# Mutating a minibinder against TusD

The target is TusD, a sulfurtransferase complex subunit from *Buchnera aphidicola*: MKYVIIVMSSPYGGEKSRSAFLFSNNLLSLGHTIDIVFFYSHGVLNANSMIYVANDDCNILHEWEKLHQNFQVPLHICINSSLKRGLINHKQSVMLEYKRSHISSCFILSGFMELFHAIQKTDRVIQF

The starting minibinder has 80 residues: GSDKEEAKEMLKVLEKNNSPAAKALAKVVKVILDEEVPDESKLEEIAVDVYESSSGGSDKPPKHSTLIEFIKFLIRIIKQ

Modelled complex:
């Protein structure tokens, strides 16, 4: 079956973002497909590349990056949600004269139109 | 909240787009912004309307269950 996964929860202070990752990884391992994972609201913090982590093996960002690399899952991050939370990508950092980007290159800046198009083609939508 | 204002900005962008998908999404966003939280029968009306509006485009018609989930998502992000 084809899935669209919506992640609205921060990876910090709760378990819903980790549950979204585990669910997504299990779907792909069982031979299902994911049309996109769409990060919205506090969920955009899953893409933050600027957080120091003493042990990278426990980093939720690295888990999403591995999922993308292993299964070619599109990872979409809402443009407005990321900007409101102070996260910018490389192109935005150059335009705004900031020193560094805050969003991993595995994530694509996206919006509700891309989400709606994916929902039109998918079999199931699951929200976290 | 700020998510309601984000939906209003999205509506402005969608109204400038001529695609059937953009028109259908704009219709859903308008209903959610203009009304109190829809009950189940209203959600079904919105899903049918979006389905009918998008069925004439180049994209496959969405399943009613996926439209209902998308509408629930929009309500969640607009609701305080």
């Amino acid at each position: 079956m084809k899935y669209v996964i919506i992640v609205m929860s921060s990876p910090y202070g709760g378990e819903k973002s980790r549950s979204a990752f585990l669910f997504s990884n299990n779907l792909l391992s069982l031979g299902h497909t994911i049309d996109i994972v769409f990060f919205y609201s506090h969920g955009v913090l899953n893409a933050n590349s600027m957080i120091y982590v003493a042990n990278d093996d426990c980093n939720i960002l690295h888990e999403w990056e591995k999922l993308h690399q292993n299964f070619q899952v599109p990872l979409h991050i809402c443009i407005n949600s990321s900007l409101k939370r102070g996260l910018i990508n490389h192109k935005q950092s150059v335009m705004l004269e900031y020193k560094r980007s805050h969003i991993s290159s595995c994530f694509i800046l996206s919006g509700f139109m891309e989400l709606f198009h994916a929902i039109q083609k998918t079999d199931r939508v699951i929200q976290f | 909240g700020s998510d309601k204002e984000e939906a209003k900005e999205m509506l402005k962008v969608l109204e400038k787009n001529n695609s059937p998908a953009a028109k259908a999404l704009a219709k859903v966003v308008k209903v959610i912004l203009d009304e109190e939280v829809p009950d189940e029968s209203k959600l079904e009306e919105i899903a049918v309307d979006v389905y009918e509006s998008s069925s004439g485009g180049s994209d496959k018609p969405p399943k009613h269950s996926t439209l209902i989930e998308f509408i629930k998502f929009l309500i969640r992000i607009i609701k305080q």

The site on TusD centers on a hydrophobic helical face (F112, M113, L115, F116, I119) alongside I6, M8, Y40 and V125. Its polar residues include N80, K84, Q120, D123 and Q127.

The starting binder rests F70, F73 and I77 of helix 4 on this surface, joined by M10 and L14 of helix 1 and L25 of helix 2. All structures and outcomes here are computed, not measured. Each mutant is made from the running best and compared with it.

## A21F/F70Y

Do bulkier side chains in helices 2 and 4 help? Predicted binding is weaker, so the starting design stays. Binder A21 touches TusD's F116, while binder F70 lies against its L115, F116 and I119. An added ring and hydroxyl may crowd this oily patch, but the mutant cannot be placed reliably enough to tell.

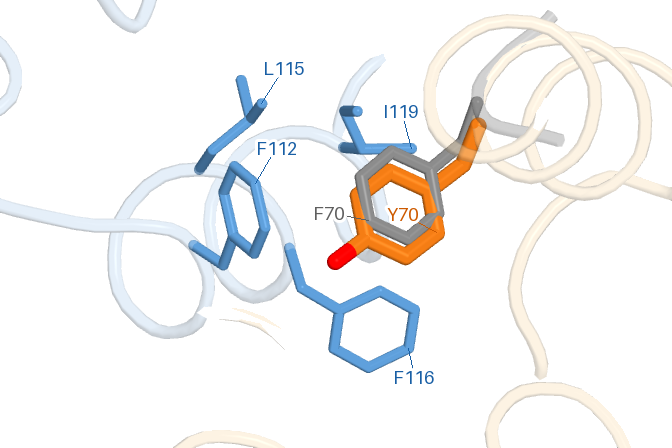
F70Y beside TusD's F112, L115, F116 and I119, with the old side chain gray, the new one orange and target residues blue. Each close-up shows one of several predicted models, with close polar atoms joined by dashes; the text counts only contacts that most of the models share.

## F70L/F73L/R76K

Can helix 4 manage with smaller side chains? The mutant ranks far lower. Binder F73 normally spans TusD's I6, M8, Y40, F112, L115 and Q127, and binder R76 leans on M8. No dependable pose emerges, though removing both the F70 and F73 rings plausibly leaves hydrophobic surface uncovered.

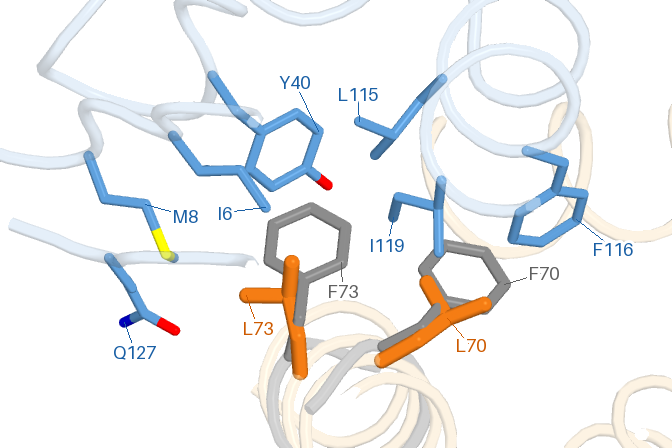
F73L and F70L among TusD's I6, M8, Y40, L115, F116 and I119.

## M10F/I77V

What if helix 1 gains a ring while helix 4 loses a methyl group? Predicted binding is much stronger, and this becomes the running best. Binder M10 reaches only TusD's F112, whereas F10 covers M113 too. Binder V77 keeps the target's Y40 and F112 but gives up M8.

Elsewhere, binder D3 gains a salt bridge to TusD's K84, while binder A22, V50 and F73 lose some packing. A rigid ring may fit this face better than flexible methionine, although the credit cannot be divided between the mutations.

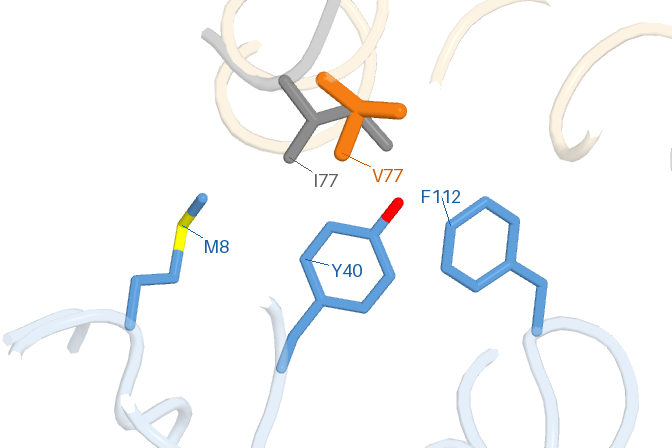
I77V next to TusD's M8, Y40 and F112.

## E6N/F73Y/L74R

How do an amide, a hydroxyl and a positive charge fare together? The calculation strongly disfavors them. In the running best, binder E6 lies along TusD's Y40, N80 and F112, and binder F73 and L74 also meet F112. The mutant's placement is uncertain, but burying arginine against that ring would probably be costly.

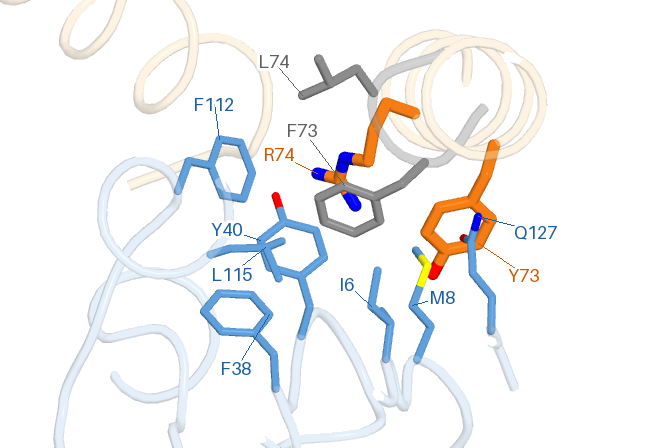
F73Y and L74R, overlaid on the earlier design's pose, near TusD's Y40, F112 and L115.

## L25Y/F70Q/F73V

Can helix 2 take on a ring while helix 4 gives up two? This mutant ranks far lower and has no trustworthy pose. Binder L25 and F70 both cover TusD's F116. Polar glutamine is probably a poor substitute there, and valine lacks the reach of binder F73.

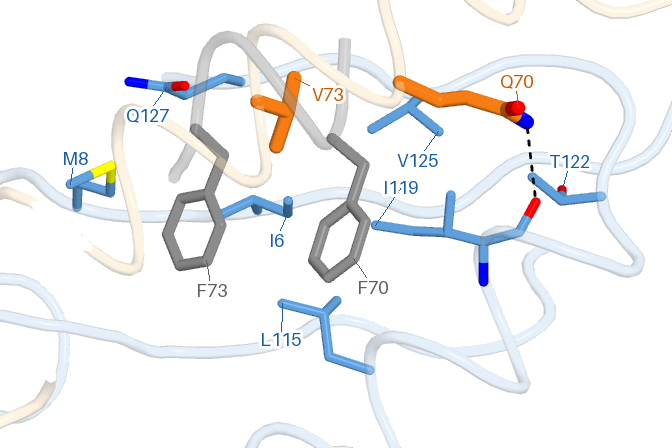
F73V and F70Q with TusD's I6, M8, L115 and I119.

## F10W/V13M/K72L

Is a larger ring at position 10 useful, together with methionine and leucine? Predicted binding is much weaker. Binder F10 fits against TusD's F112 and M113, while binder V13 and K72 only graze its M113 and Q127, respectively. Tryptophan may be too large, though no reliable structure supports that guess.

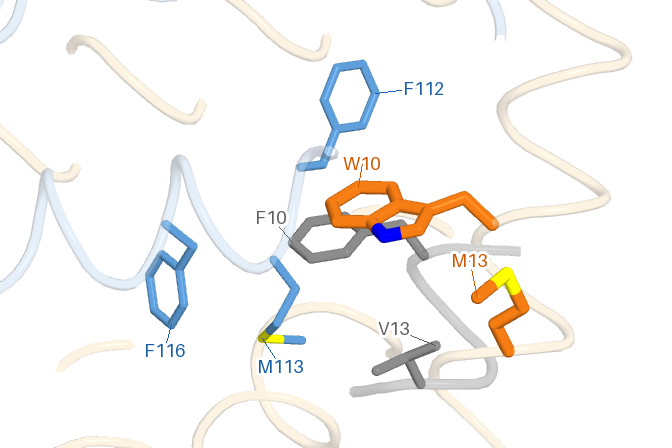
F10W and V13M facing TusD's F112, M113 and F116.

## A7Y/F73Y/R76K

What do two tyrosines and a lysine bring? They are heavily disfavored, and the binder's position becomes unclear. Binder A7 has no lasting target contact, but R76 hydrogen-bonds to TusD's Q127. Lysine might miss that bond, and binder Y73 would bring a hydroxyl into mostly nonpolar surroundings.

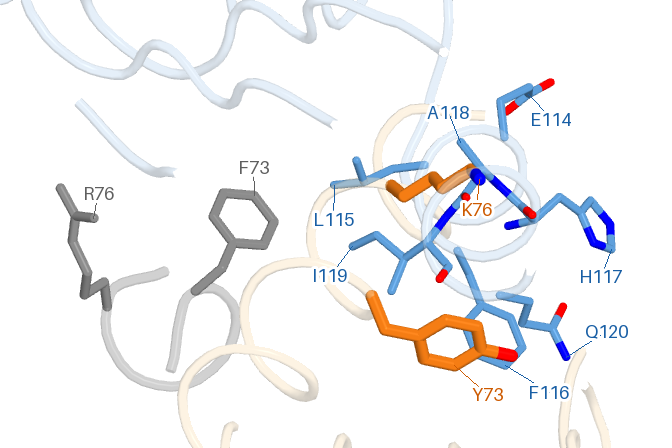
F73Y and R76K, superimposed on the earlier design's pose, with TusD's E114 through Q120.

## A7V/V13Q/P20N

Do changes at the margins, in helices 1 and 2, matter? The mutant ranks higher and becomes the running best. Binder Q13 settles onto TusD's M113, which V13 only brushes, and binder V7 just reaches the target's F112. Position 20 still has no steady partner, while binder F10 now also meets TusD's F116. Glutamine's longer reach may help, but its effect is not isolated.

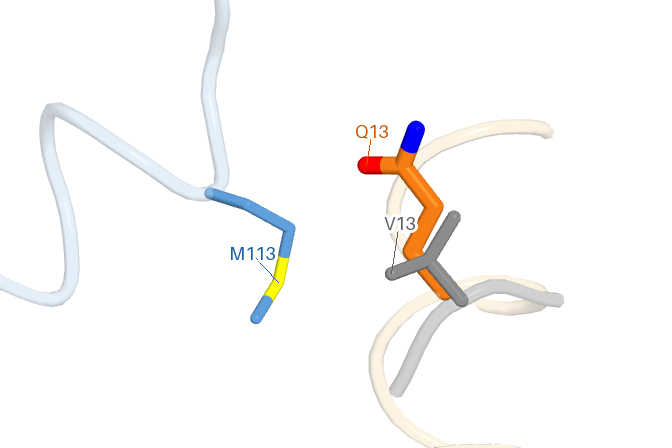
V13Q alongside TusD's M113.

## S2M/F10L/R76V

What happens with nonpolar, ring-free side chains at these positions? Predicted binding weakens sharply. Binder L10 holds TusD's F112 but loses M113 and F116. Binder M2 trades serine's hydrogen bond to the target's K84 for contact with F112, and binder V76 stays on M8. The bond from binder E69 to TusD's Q127 also goes, so lost coverage and lost hydrogen bonds may both contribute.

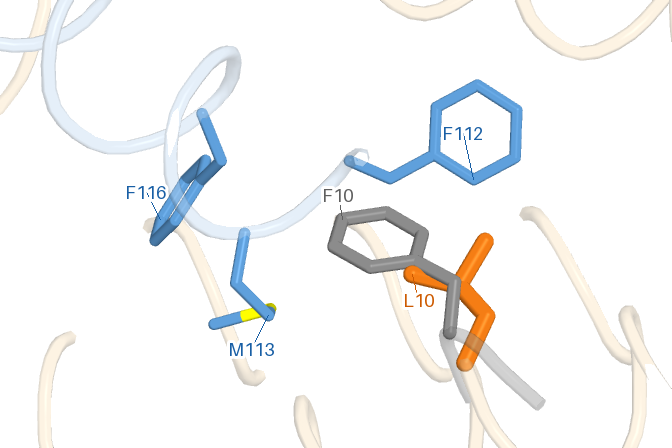
F10L opposite TusD's F112, M113 and F116.

## E6Q/F73Y

Do two conservative swaps make a difference? The mutant ranks lower. Binder Y73 keeps phenylalanine's contacts and adds TusD's Q127, while binder Q6 leaves the target's F112 and hydrogen-bonds to Y40 instead of N80. The cost may lie elsewhere: binder D3, E69 and L74 lose interactions with TusD's K84, Q127 and F112, respectively.

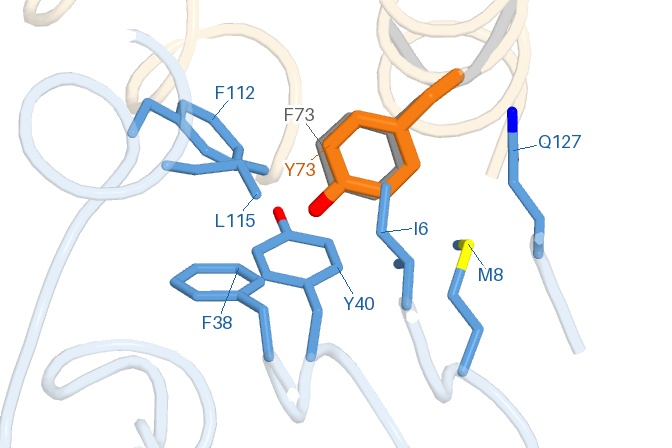
F73Y amid TusD's I6, M8, Y40, F112, L115 and Q127.

## L14M/F73L/R76L

How about methionine in helix 1 and two leucines in helix 4? The calculation disfavors the combination. Binder L73 retains only TusD's M8, which binder L76 also still touches. Binder M14 loses the target's F116 and hardly reaches M113. Thinner packing is a likely cause, along with lost hydrogen bonds from binder D3, E6 and E69.

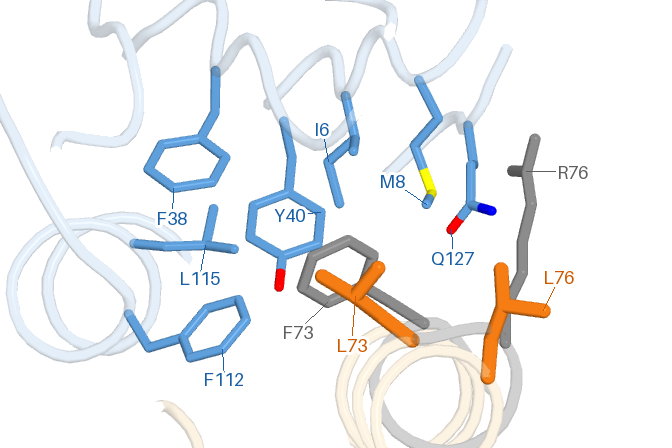
F73L and R76L near TusD's M8, Y40, F112 and Q127.

## E6L/F73T/Q80A

Can position 73 turn polar while positions 6 and 80 turn nonpolar? The result ranks far lower. Binder T73 hydrogen-bonds to TusD's Q127 but keeps only I6 of the ring's partners. Binder L6 and A80 forfeit hydrogen bonds to the target's N80 and S41, and binder E69 loses its bonds to Q127. The new bond apparently cannot repay these losses.

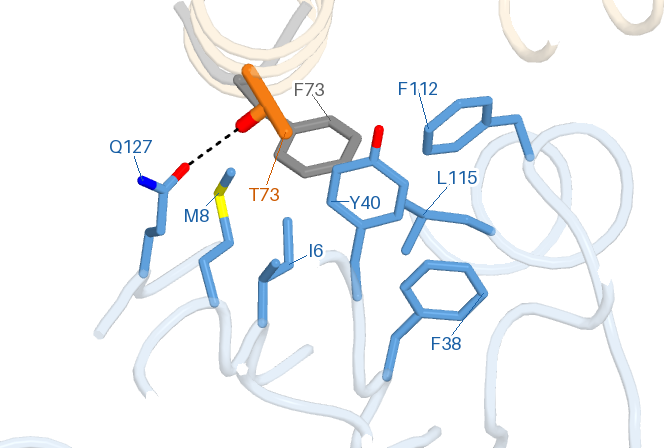
F73T with TusD's I6, M8, Y40, F112 and Q127.

## E69S/R76Q

Does helix 4 need these charges? Predicted binding is about the same, and the running best stays. Binder S69 still touches TusD's V125 but drops the hydrogen bonds to Q127. Binder Q76 stays on the target's M8 and picks up a bond to Q127, which may compensate.

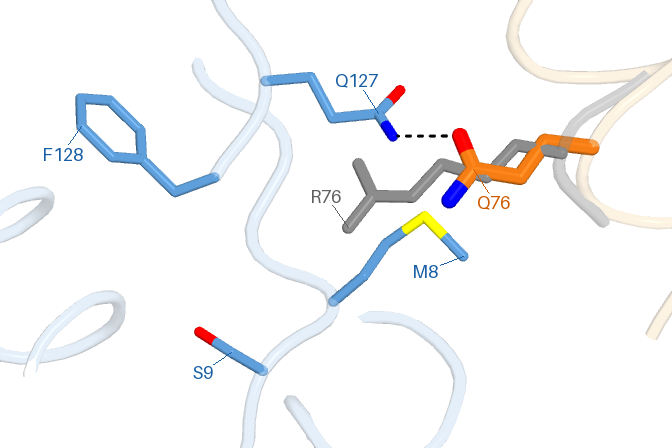
R76Q beside TusD's M8, S9, Q127 and F128.

## K27E/I32M/T66A

What follows from altering helix 2 and trimming a threonine in helix 4? The calculation favors this mutant, making it the running best. Binder positions 27 and 32 have no steady target contact before or after. Binder T66 lies along TusD's T122 through V125, whereas A66 merely skims I119, T122 and V125.

In the binder's loop, D59 gains a hydrogen bond to TusD's Q120 and P62 reaches its I119. Alanine may let the loop approach, but the contacts do not settle the cause.

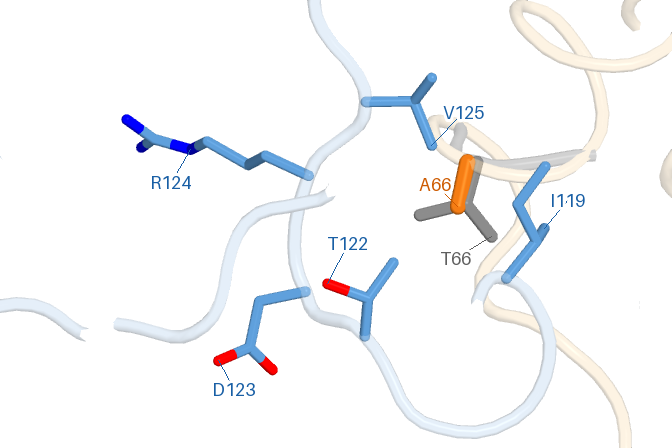
T66A near TusD's I119 and T122 through V125.

## D59E/F70L

What about a longer acid in the loop and leucine at position 70? The ranking hardly moves, and neither mutation is kept. Binder L70 holds TusD's I119 but releases L115 and F116, and binder E59 only brushes Q120. Binder A22 now meets the target's F116, perhaps offsetting the missing ring.

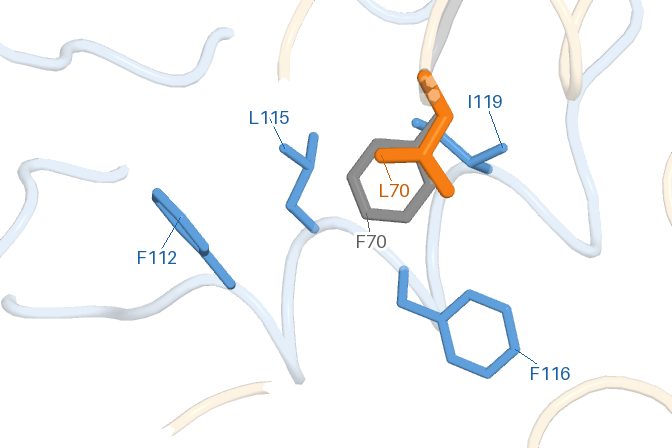
F70L with TusD's F112, L115, F116 and I119.

## N17D/R76H

Does an acid after helix 1, paired with histidine in helix 4, shift things? Predicted binding is essentially unchanged, so the running best stands. Binder D17 loosens asparagine's contact with TusD's M113, and binder H76 keeps the target's M8 without bonding to Q127. The recently gained contacts of binder D59 and P62 vanish too, suggesting that none of these is essential.

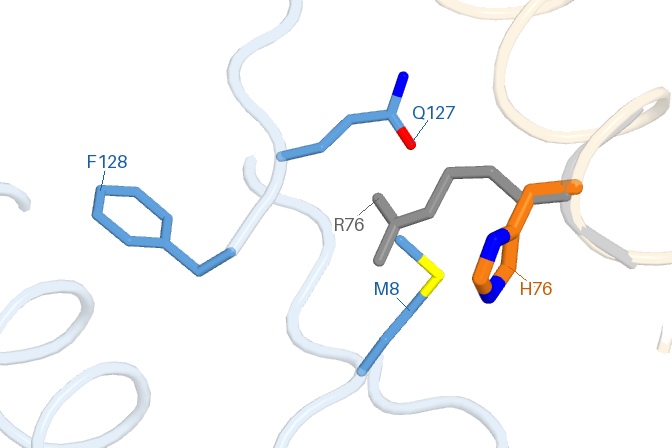
R76H next to TusD's M8, Q127 and F128.

## A21G/L25Q

Can helix 2 be less hydrophobic? The mutant ranks far lower and is dropped. Binder L25 covers TusD's F116, but Q25 finds no steady partner, and binder G21 only grazes that ring. Binder E6 gains a bond to the target's Y40, while binder D59 and P62 lose contacts. Uncovering F116 probably hurts, and glycine may also destabilize the helix.

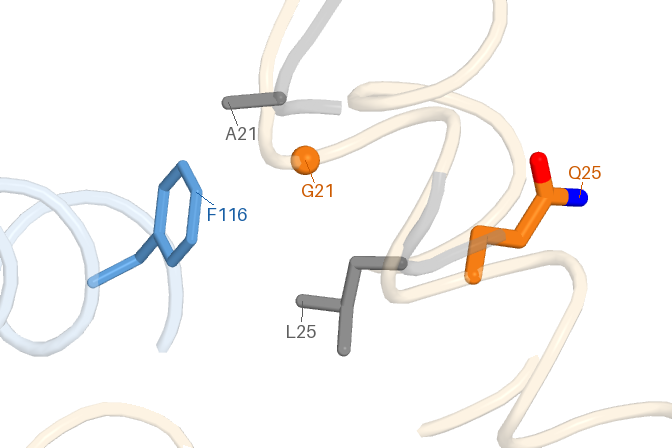
A21G and L25Q beside TusD's F116, with the old binder overlaid on the new pose.

## The final design

The best design carries A7V/M10F/V13Q/P20N/K27E/I32M/T66A/I77V. It ranks far higher than the start, and its interface is predicted with confidence.

Its sequence is: GSDKEEVKEFLKQLEKNNSNAAKALAEVVKVMLDEEVPDESKLEEIAVDVYESSSGGSDKPPKHSALIEFIKFLIRVIKQ

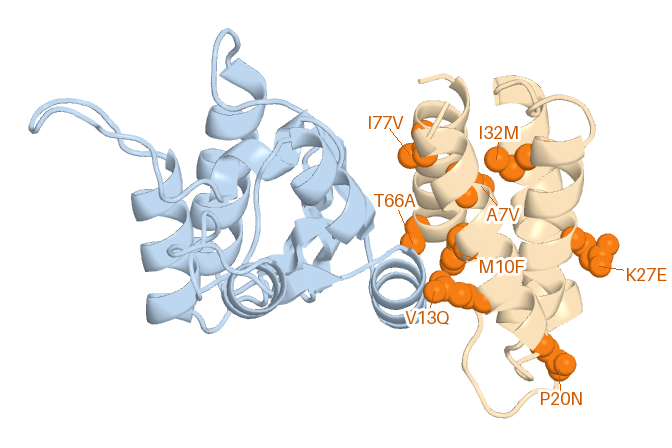
The final complex, with TusD pale blue, the binder pale orange and side chains that differ from the start as orange spheres.

## What TusD wants from a binder

The predictions favor broad hydrophobic coverage: phenylalanine at binder position 10 over TusD's F112, M113 and F116, and another at 73 across its I6, M8, Y40, F112 and L115. Every mutant replacing either ring ranks lower, although each carries other mutations too. Nonpolar binder residues L14, L25, L74 and V77 complete the patch, with Q13 reaching the target's M113. Position 70 appears to need a hydrophobic side chain, with leucine tolerated in a design that keeps F73.

At the rim, the favored design uses polar S2, D3 and E6 to engage TusD's K84, Y40 and N80. Binder positions 17, 59, 69 and 76 are more forgiving, and alanine suffices at 66. The calculations argue against shrinking or enlarging the rings at 10 and 73, and against polar or charged side chains at 25, 70 and 74.